Engineer: The target is a 3'-5' exonuclease from Bacillales: MKIFNGKVVCPRCDGNGLVYKSKITNLDLIIYICDECEACWKDEKIRLENFQDLTTFLESKGLTYKDAQIHDLGYEWKS

The starting nanobody, numbered sequentially along its chain, is: QLQLVESGGGLVQPGGSLRLSCEASGFTVDSYTMYWYRQAPGKQRELVAFINRIGRTRYADSVKGRFTISRDNAKNTVYLQMNSLRPEDTAIYYCVTKDYRGLDVDAYWGKGTPVTVSS

Analyst: All structures and binding changes here are computed predictions, not measurements.

Engineer: Tell me what the binder mutation T33I does to affinity.

Analyst: It leaves predicted affinity about unchanged. In CDR1, Thr33 hydrogen-bonds to the backbone of target Glu36. Isoleucine has no hydroxyl and rests against that residue instead, possibly an even trade. The starting design remains our reference, the best so far.

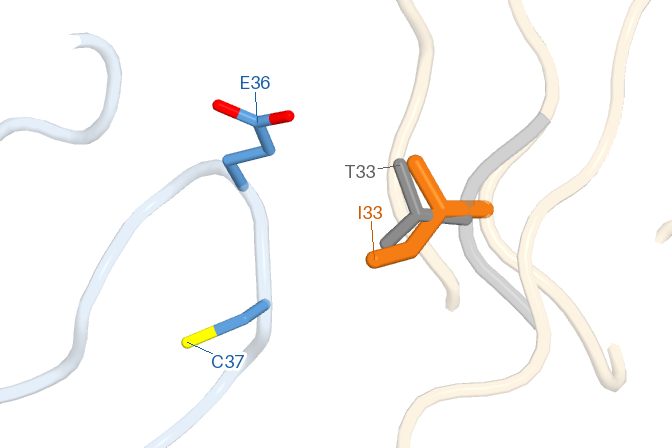
T33I beside target Glu36 and Cys37, with the old side chain gray, the new one orange and target residues blue. Here and below, any dashes link polar atoms that lie close in one sampled model; the description keeps to bonds found in a majority of the models.

Engineer: Does the R53Y, R56L mutant show enhanced affinity over the reference?

Analyst: No, predicted affinity is greatly diminished. In CDR2, Arg53 forms salt bridges with target Glu38 and Asp53, and Arg56 with target Asp72. The mutant cannot be placed reliably, plausibly because neither replacement supplies positive charge to these acidic residues.

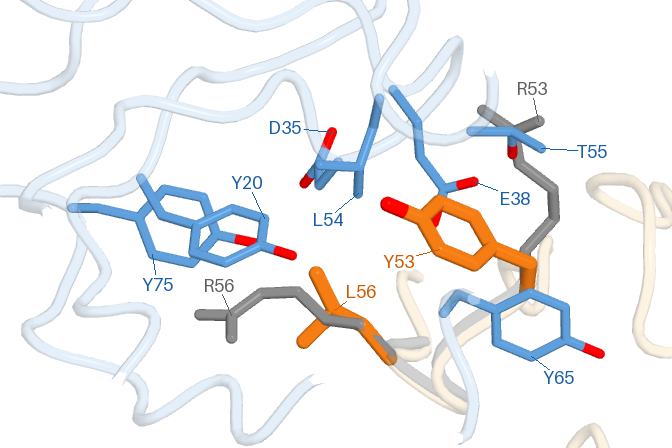
R53Y and R56L laid onto the reference pose, near target Tyr20, Glu38, Thr55 and Tyr75.

Engineer: Is T33R with Y35H a gain-of-affinity pair?

Analyst: No, it sharply reduces modelled affinity. Binder Thr33 and Tyr35 both hydrogen-bond to target Glu36, and their replacements' contacts are uncertain. Arginine may crowd the site or histidine may fall short, but their effects cannot be separated.

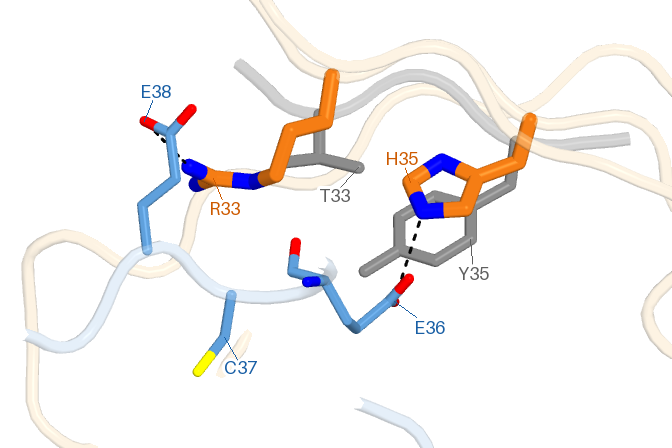
T33R and Y35H beside target Glu36, Cys37 and Glu38.

Engineer: Tell me what F50V does to affinity.

Analyst: It lowers predicted affinity substantially. Phe50 in CDR2 lies against target Asp35 and Glu36, and with valine no dependable binding arrangement emerges. The small side chain probably cannot cover the surface that the ring does.

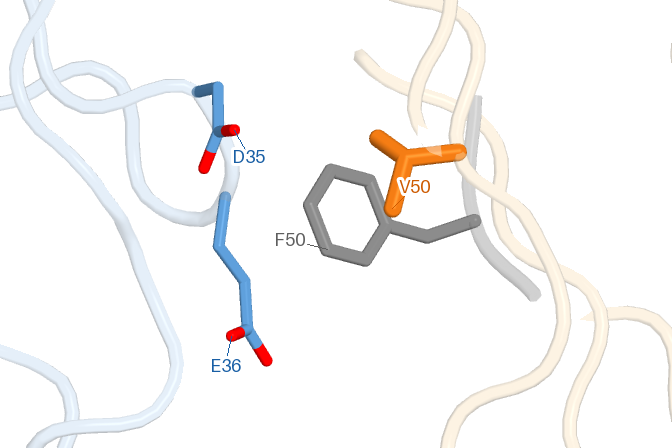
F50V next to target Asp35 and Glu36.

Engineer: Does R58L enhance affinity over the reference?

Analyst: No, computed affinity falls steeply. Arg58 in CDR2 forms a salt bridge with target Asp35, hydrogen-bonds to the Asn16 backbone and touches Leu18. The mutant's placement is unresolved, but leucine can supply neither the charge nor a side-chain hydrogen bond.

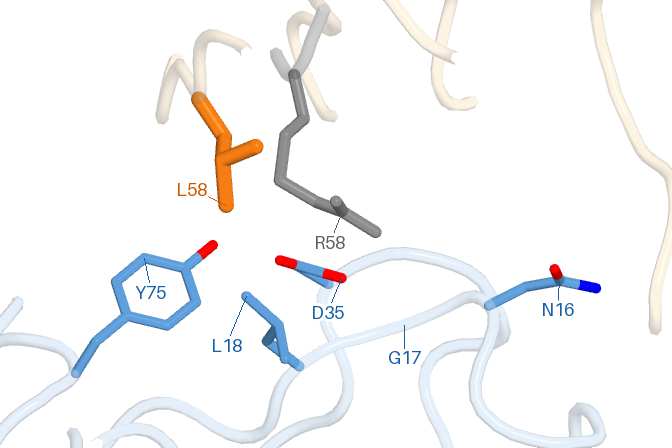
R58L near target Asn16, Leu18 and Asp35.

Engineer: Is F50I a gain-of-affinity mutation?

Analyst: No, expected affinity drops heavily. As with valine, the ring that covers target Asp35 and Glu36 is gone and the complex is uncertain. Together these mutants suggest that hydrophobicity alone is insufficient here, and that size or flatness matters.

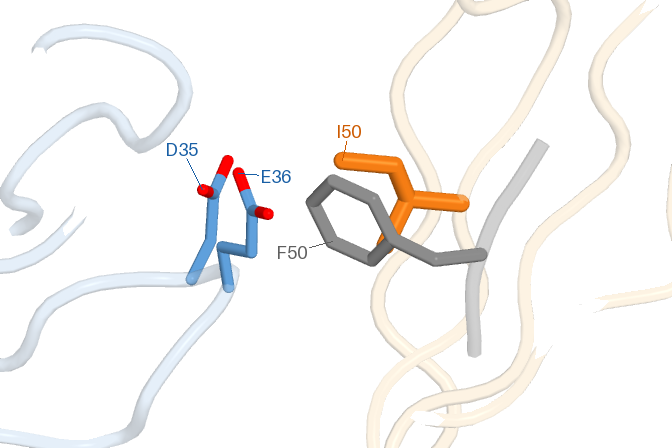
F50I next to target Asp35 and Glu36.

Engineer: Tell me what R53S with I54D does to affinity.

Analyst: It greatly lowers predicted affinity. Binder Arg53 pairs with target Glu38 and Asp53, while binder Ile54 leans on target Tyr65. The new contacts are unclear, but removing a positive charge and adding a negative one probably suits this acidic patch poorly.

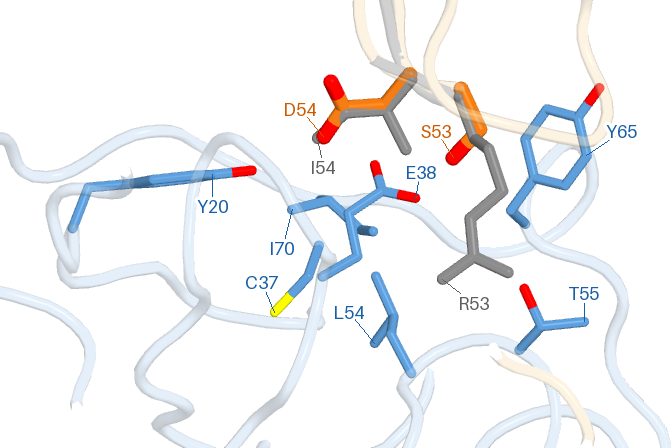
R53S and I54D laid onto the reference pose, near target Glu38, Thr55 and Tyr65.

Engineer: Does the R53N, R58F mutant show enhanced affinity?

Analyst: No, modelled binding is far weaker. These arginines pair with target Glu38, Asp53 and Asp35, and their neutral replacements yield no trustworthy geometry. Lost charge pairing is again a likely cause, though R53N's own share is unknown.

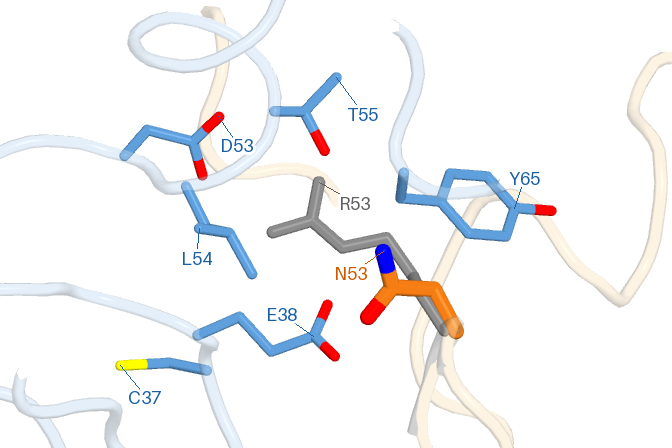
R53N laid onto the reference pose, near target Glu38, Asp53 and Thr55.

Engineer: Is I54L with R58K a gain-of-affinity pair?

Analyst: Yes, predicted affinity improves, and this becomes the reference. Binder Leu54 keeps the backbone hydrogen bond to target Glu38 and extends its packing beyond Tyr65 to target Glu38, Leu54 and Ile70. Binder Lys58 gives up target Leu18 but retains the Asn16 hydrogen bond and Asp35 salt bridge. Binder Arg56 also gains contact with target Asp35. Leucine may fit the hydrophobic patch better while lysine preserves the charge, but neither mutation is isolated.

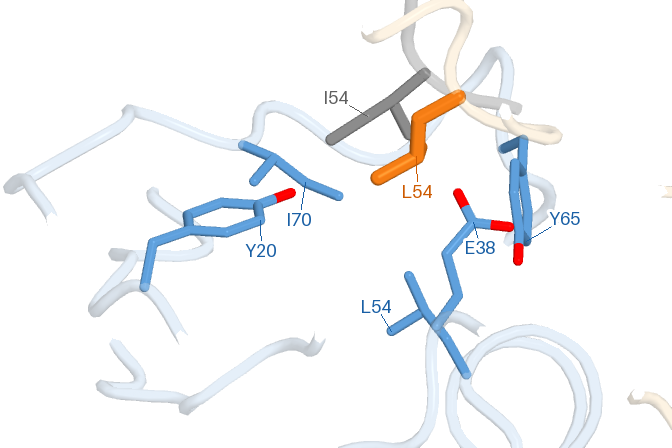
I54L among target Glu38, Leu54, Tyr65 and Ile70.

Engineer: Tell me what R101Q with G102S does to affinity.

Analyst: It leaves computed affinity about the same, so the reference stands. In CDR3, Arg101 only grazes target Arg12 and Asp53, whereas glutamine hydrogen-bonds to Asp53. Serine loses binder Gly102's backbone hydrogen bond to target Arg12, so gain and loss may cancel.

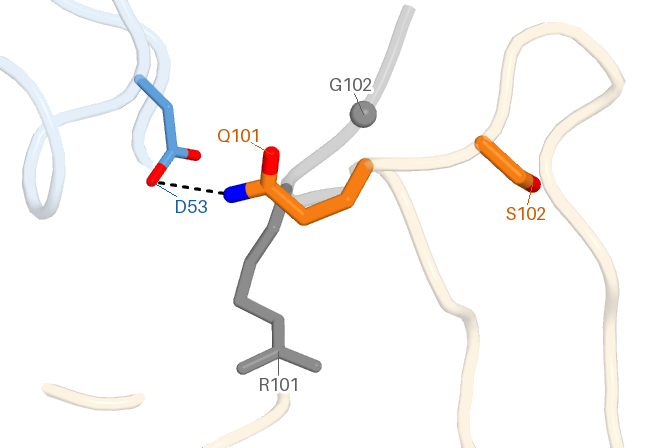
R101Q and G102S with target Asp53.

Engineer: Does M34Q show enhanced affinity over the reference?

Analyst: Yes, predicted affinity is enhanced, and M34Q is carried forward. Neither methionine nor glutamine at this CDR1 position keeps contact with the target, and binder Arg53 loses a hydrogen bond to target Tyr65. The contacts do not explain the gain.

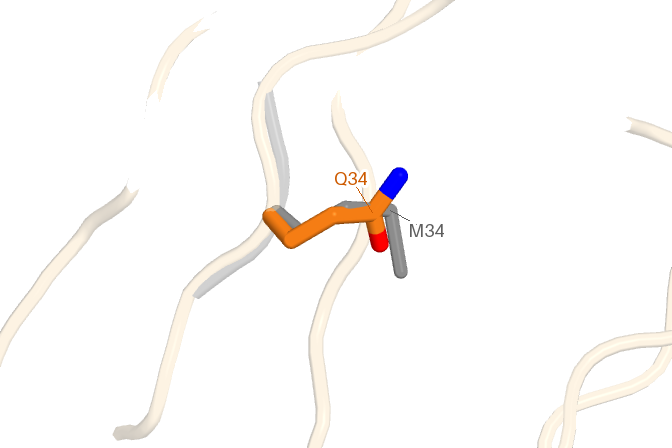
M34Q, with no target residue close enough to be drawn.

Engineer: Is R53W with Y100E a gain-of-affinity pair?

Analyst: No, it severely reduces modelled affinity. It removes binder Arg53's charge and the CDR3 Tyr100 ring, which lies against target Arg12, Cys13, Glu36 and Cys37. How this mutant would sit is unclear, but tryptophan cannot form salt bridges, and glutamate may repel target Glu36.

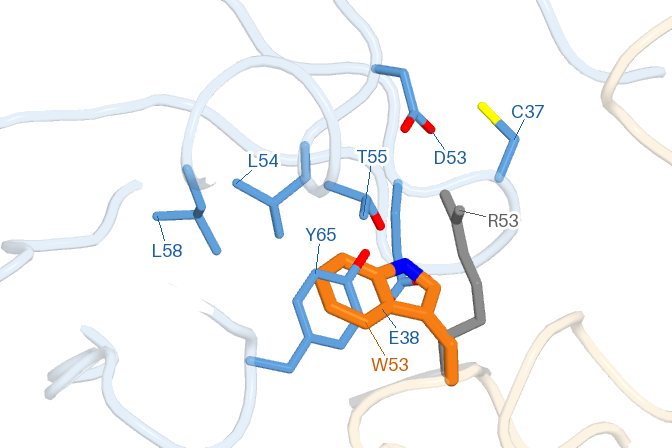
R53W laid onto the reference pose, near target Glu38, Asp53 and Tyr65.

Engineer: Tell me what Y35N with N52D does to affinity.

Analyst: It lowers expected affinity drastically. Binder Tyr35 hydrogen-bonds to target Glu36, and binder Asn52 to target Glu38 and the Asp35 backbone. No reliable complex emerges. Asparagine may be too short at 35, while aspartate at 52 replaces a hydrogen-bond donor with a negative charge among acids.

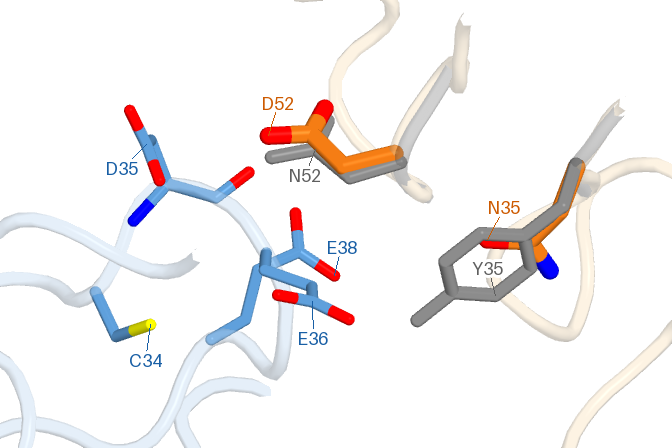
N52D and Y35N laid onto the reference pose, near target Asp35, Glu36 and Glu38.

Engineer: Does the L54I, K58R mutant show enhanced affinity?

Analyst: No, predicted affinity is diminished. Binder Arg58 regains target Leu18, but binder Ile54 loses target Leu54 and Ile70. Binder Leu47 also loses contact with target Asn16, and binder Gly102 its hydrogen bond to target Arg12. This reversal supports the leucine and lysine pair with Gln34 present too.

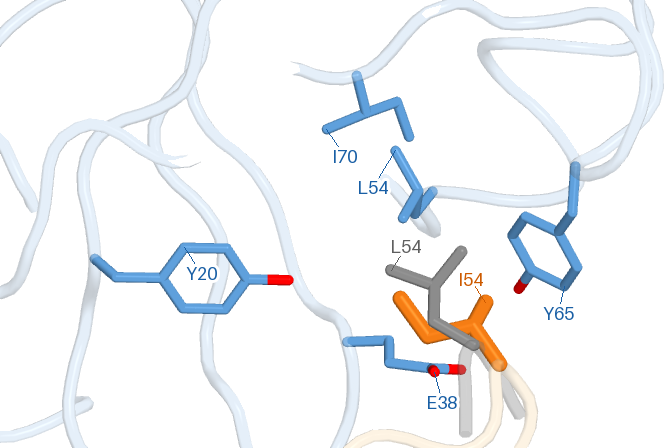
L54I among target Glu38, Leu54, Tyr65 and Ile70.

Engineer: Is Y100I a gain-of-affinity mutation?

Analyst: No, it reduces computed affinity. Isoleucine keeps the backbone hydrogen bond to target Arg12 and contact with Cys37, but loses tyrosine's packing against Arg12, Cys13 and Glu36 and its hydrogen bond to Glu36. Binder Arg53 regains its bond to target Tyr65, apparently too little compensation.

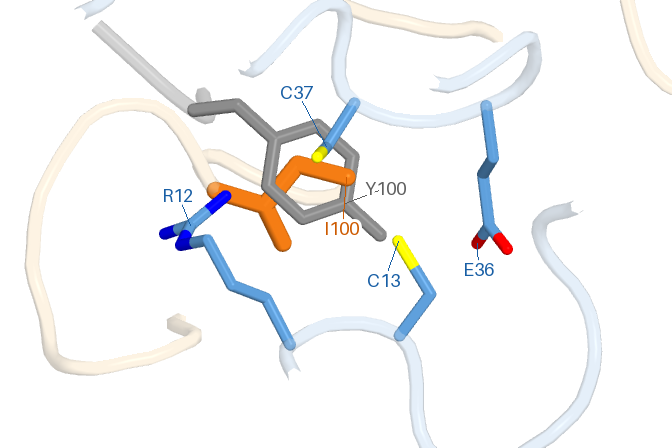
Y100I beside target Arg12, Cys13, Glu36 and Cys37.

Engineer: Tell me what T33I with R101H does to affinity.

Analyst: It raises predicted affinity, making this the reference. Binder Ile33 trades the hydrogen bond to target Glu36 for packing against Cys37, while binder His101 only brushes the target. Binder Gly102 gains a backbone hydrogen bond to target Asp53, and binder Leu103 reaches target Leu48. Lost are binder Arg53's salt bridge to target Asp53 and the packing of binder Leu47 and Arg56 against target Asn16 and Tyr75, respectively. T33I alone is neutral in the starting design, so the gain could reflect R101H, the combination or the changed background.

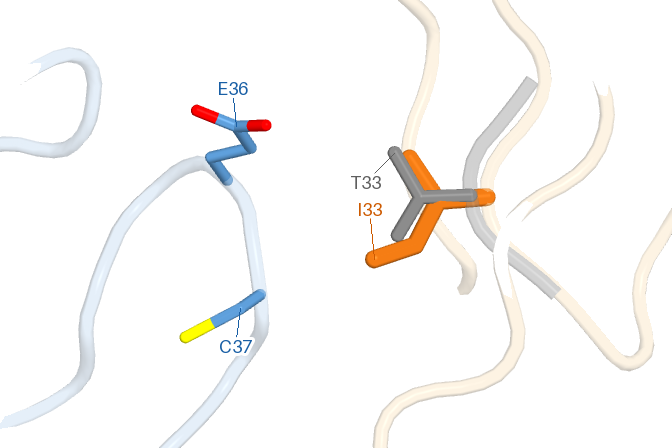
T33I beside target Glu36 and Cys37.

Engineer: Which design is best overall?

Analyst: The one carrying T33I, M34Q, I54L, R58K and R101H. It has a confidently modelled interface and is predicted to bind far better than the start: QLQLVESGGGLVQPGGSLRLSCEASGFTVDSYIQYWYRQAPGKQRELVAFINRLGRTKYADSVKGRFTISRDNAKNTVYLQMNSLRPEDTAIYYCVTKDYHGLDVDAYWGKGTPVTVSS

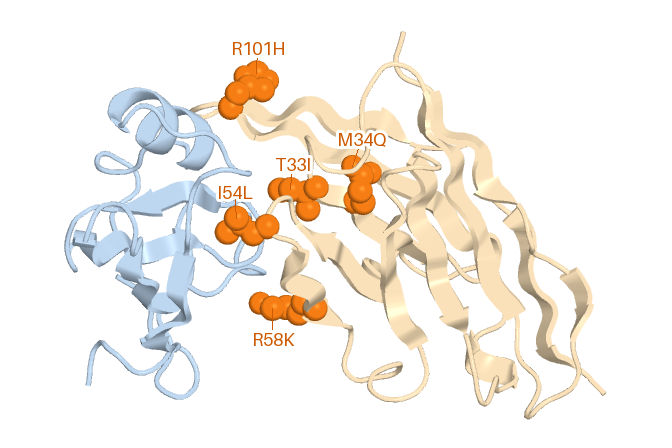
The final complex, with the target pale blue, the binder pale orange and side chains that differ from the start as orange spheres.

Engineer: What does this target want from a binder?

Analyst: The predictions favor positive charges and hydrogen-bond donors facing its acidic surface. Binder Arg53, Arg56 and Lys58 pair with target Glu38, Asp72 and Asp35, respectively, while binder Tyr35 and Asn52 hydrogen-bond to target Glu36 and Glu38.

They also favor broad aromatic rings at binder positions 50 and 100, covering the target's loop from Asp35 to Cys37. Leucine at 54, against target Leu54, Tyr65 and Ile70, is favored together with lysine at 58. Binder Ile33 and Leu103 add nonpolar contacts, and Gln34 is preferred for reasons the interface does not reveal.

They argue against small branched side chains at 50 or 100 and against losing the charge at 58. On the evidence of paired mutations only, they also disfavor removing Arg53 or Arg56, shortening Tyr35, and placing acids at binder positions 52, 54 or 100.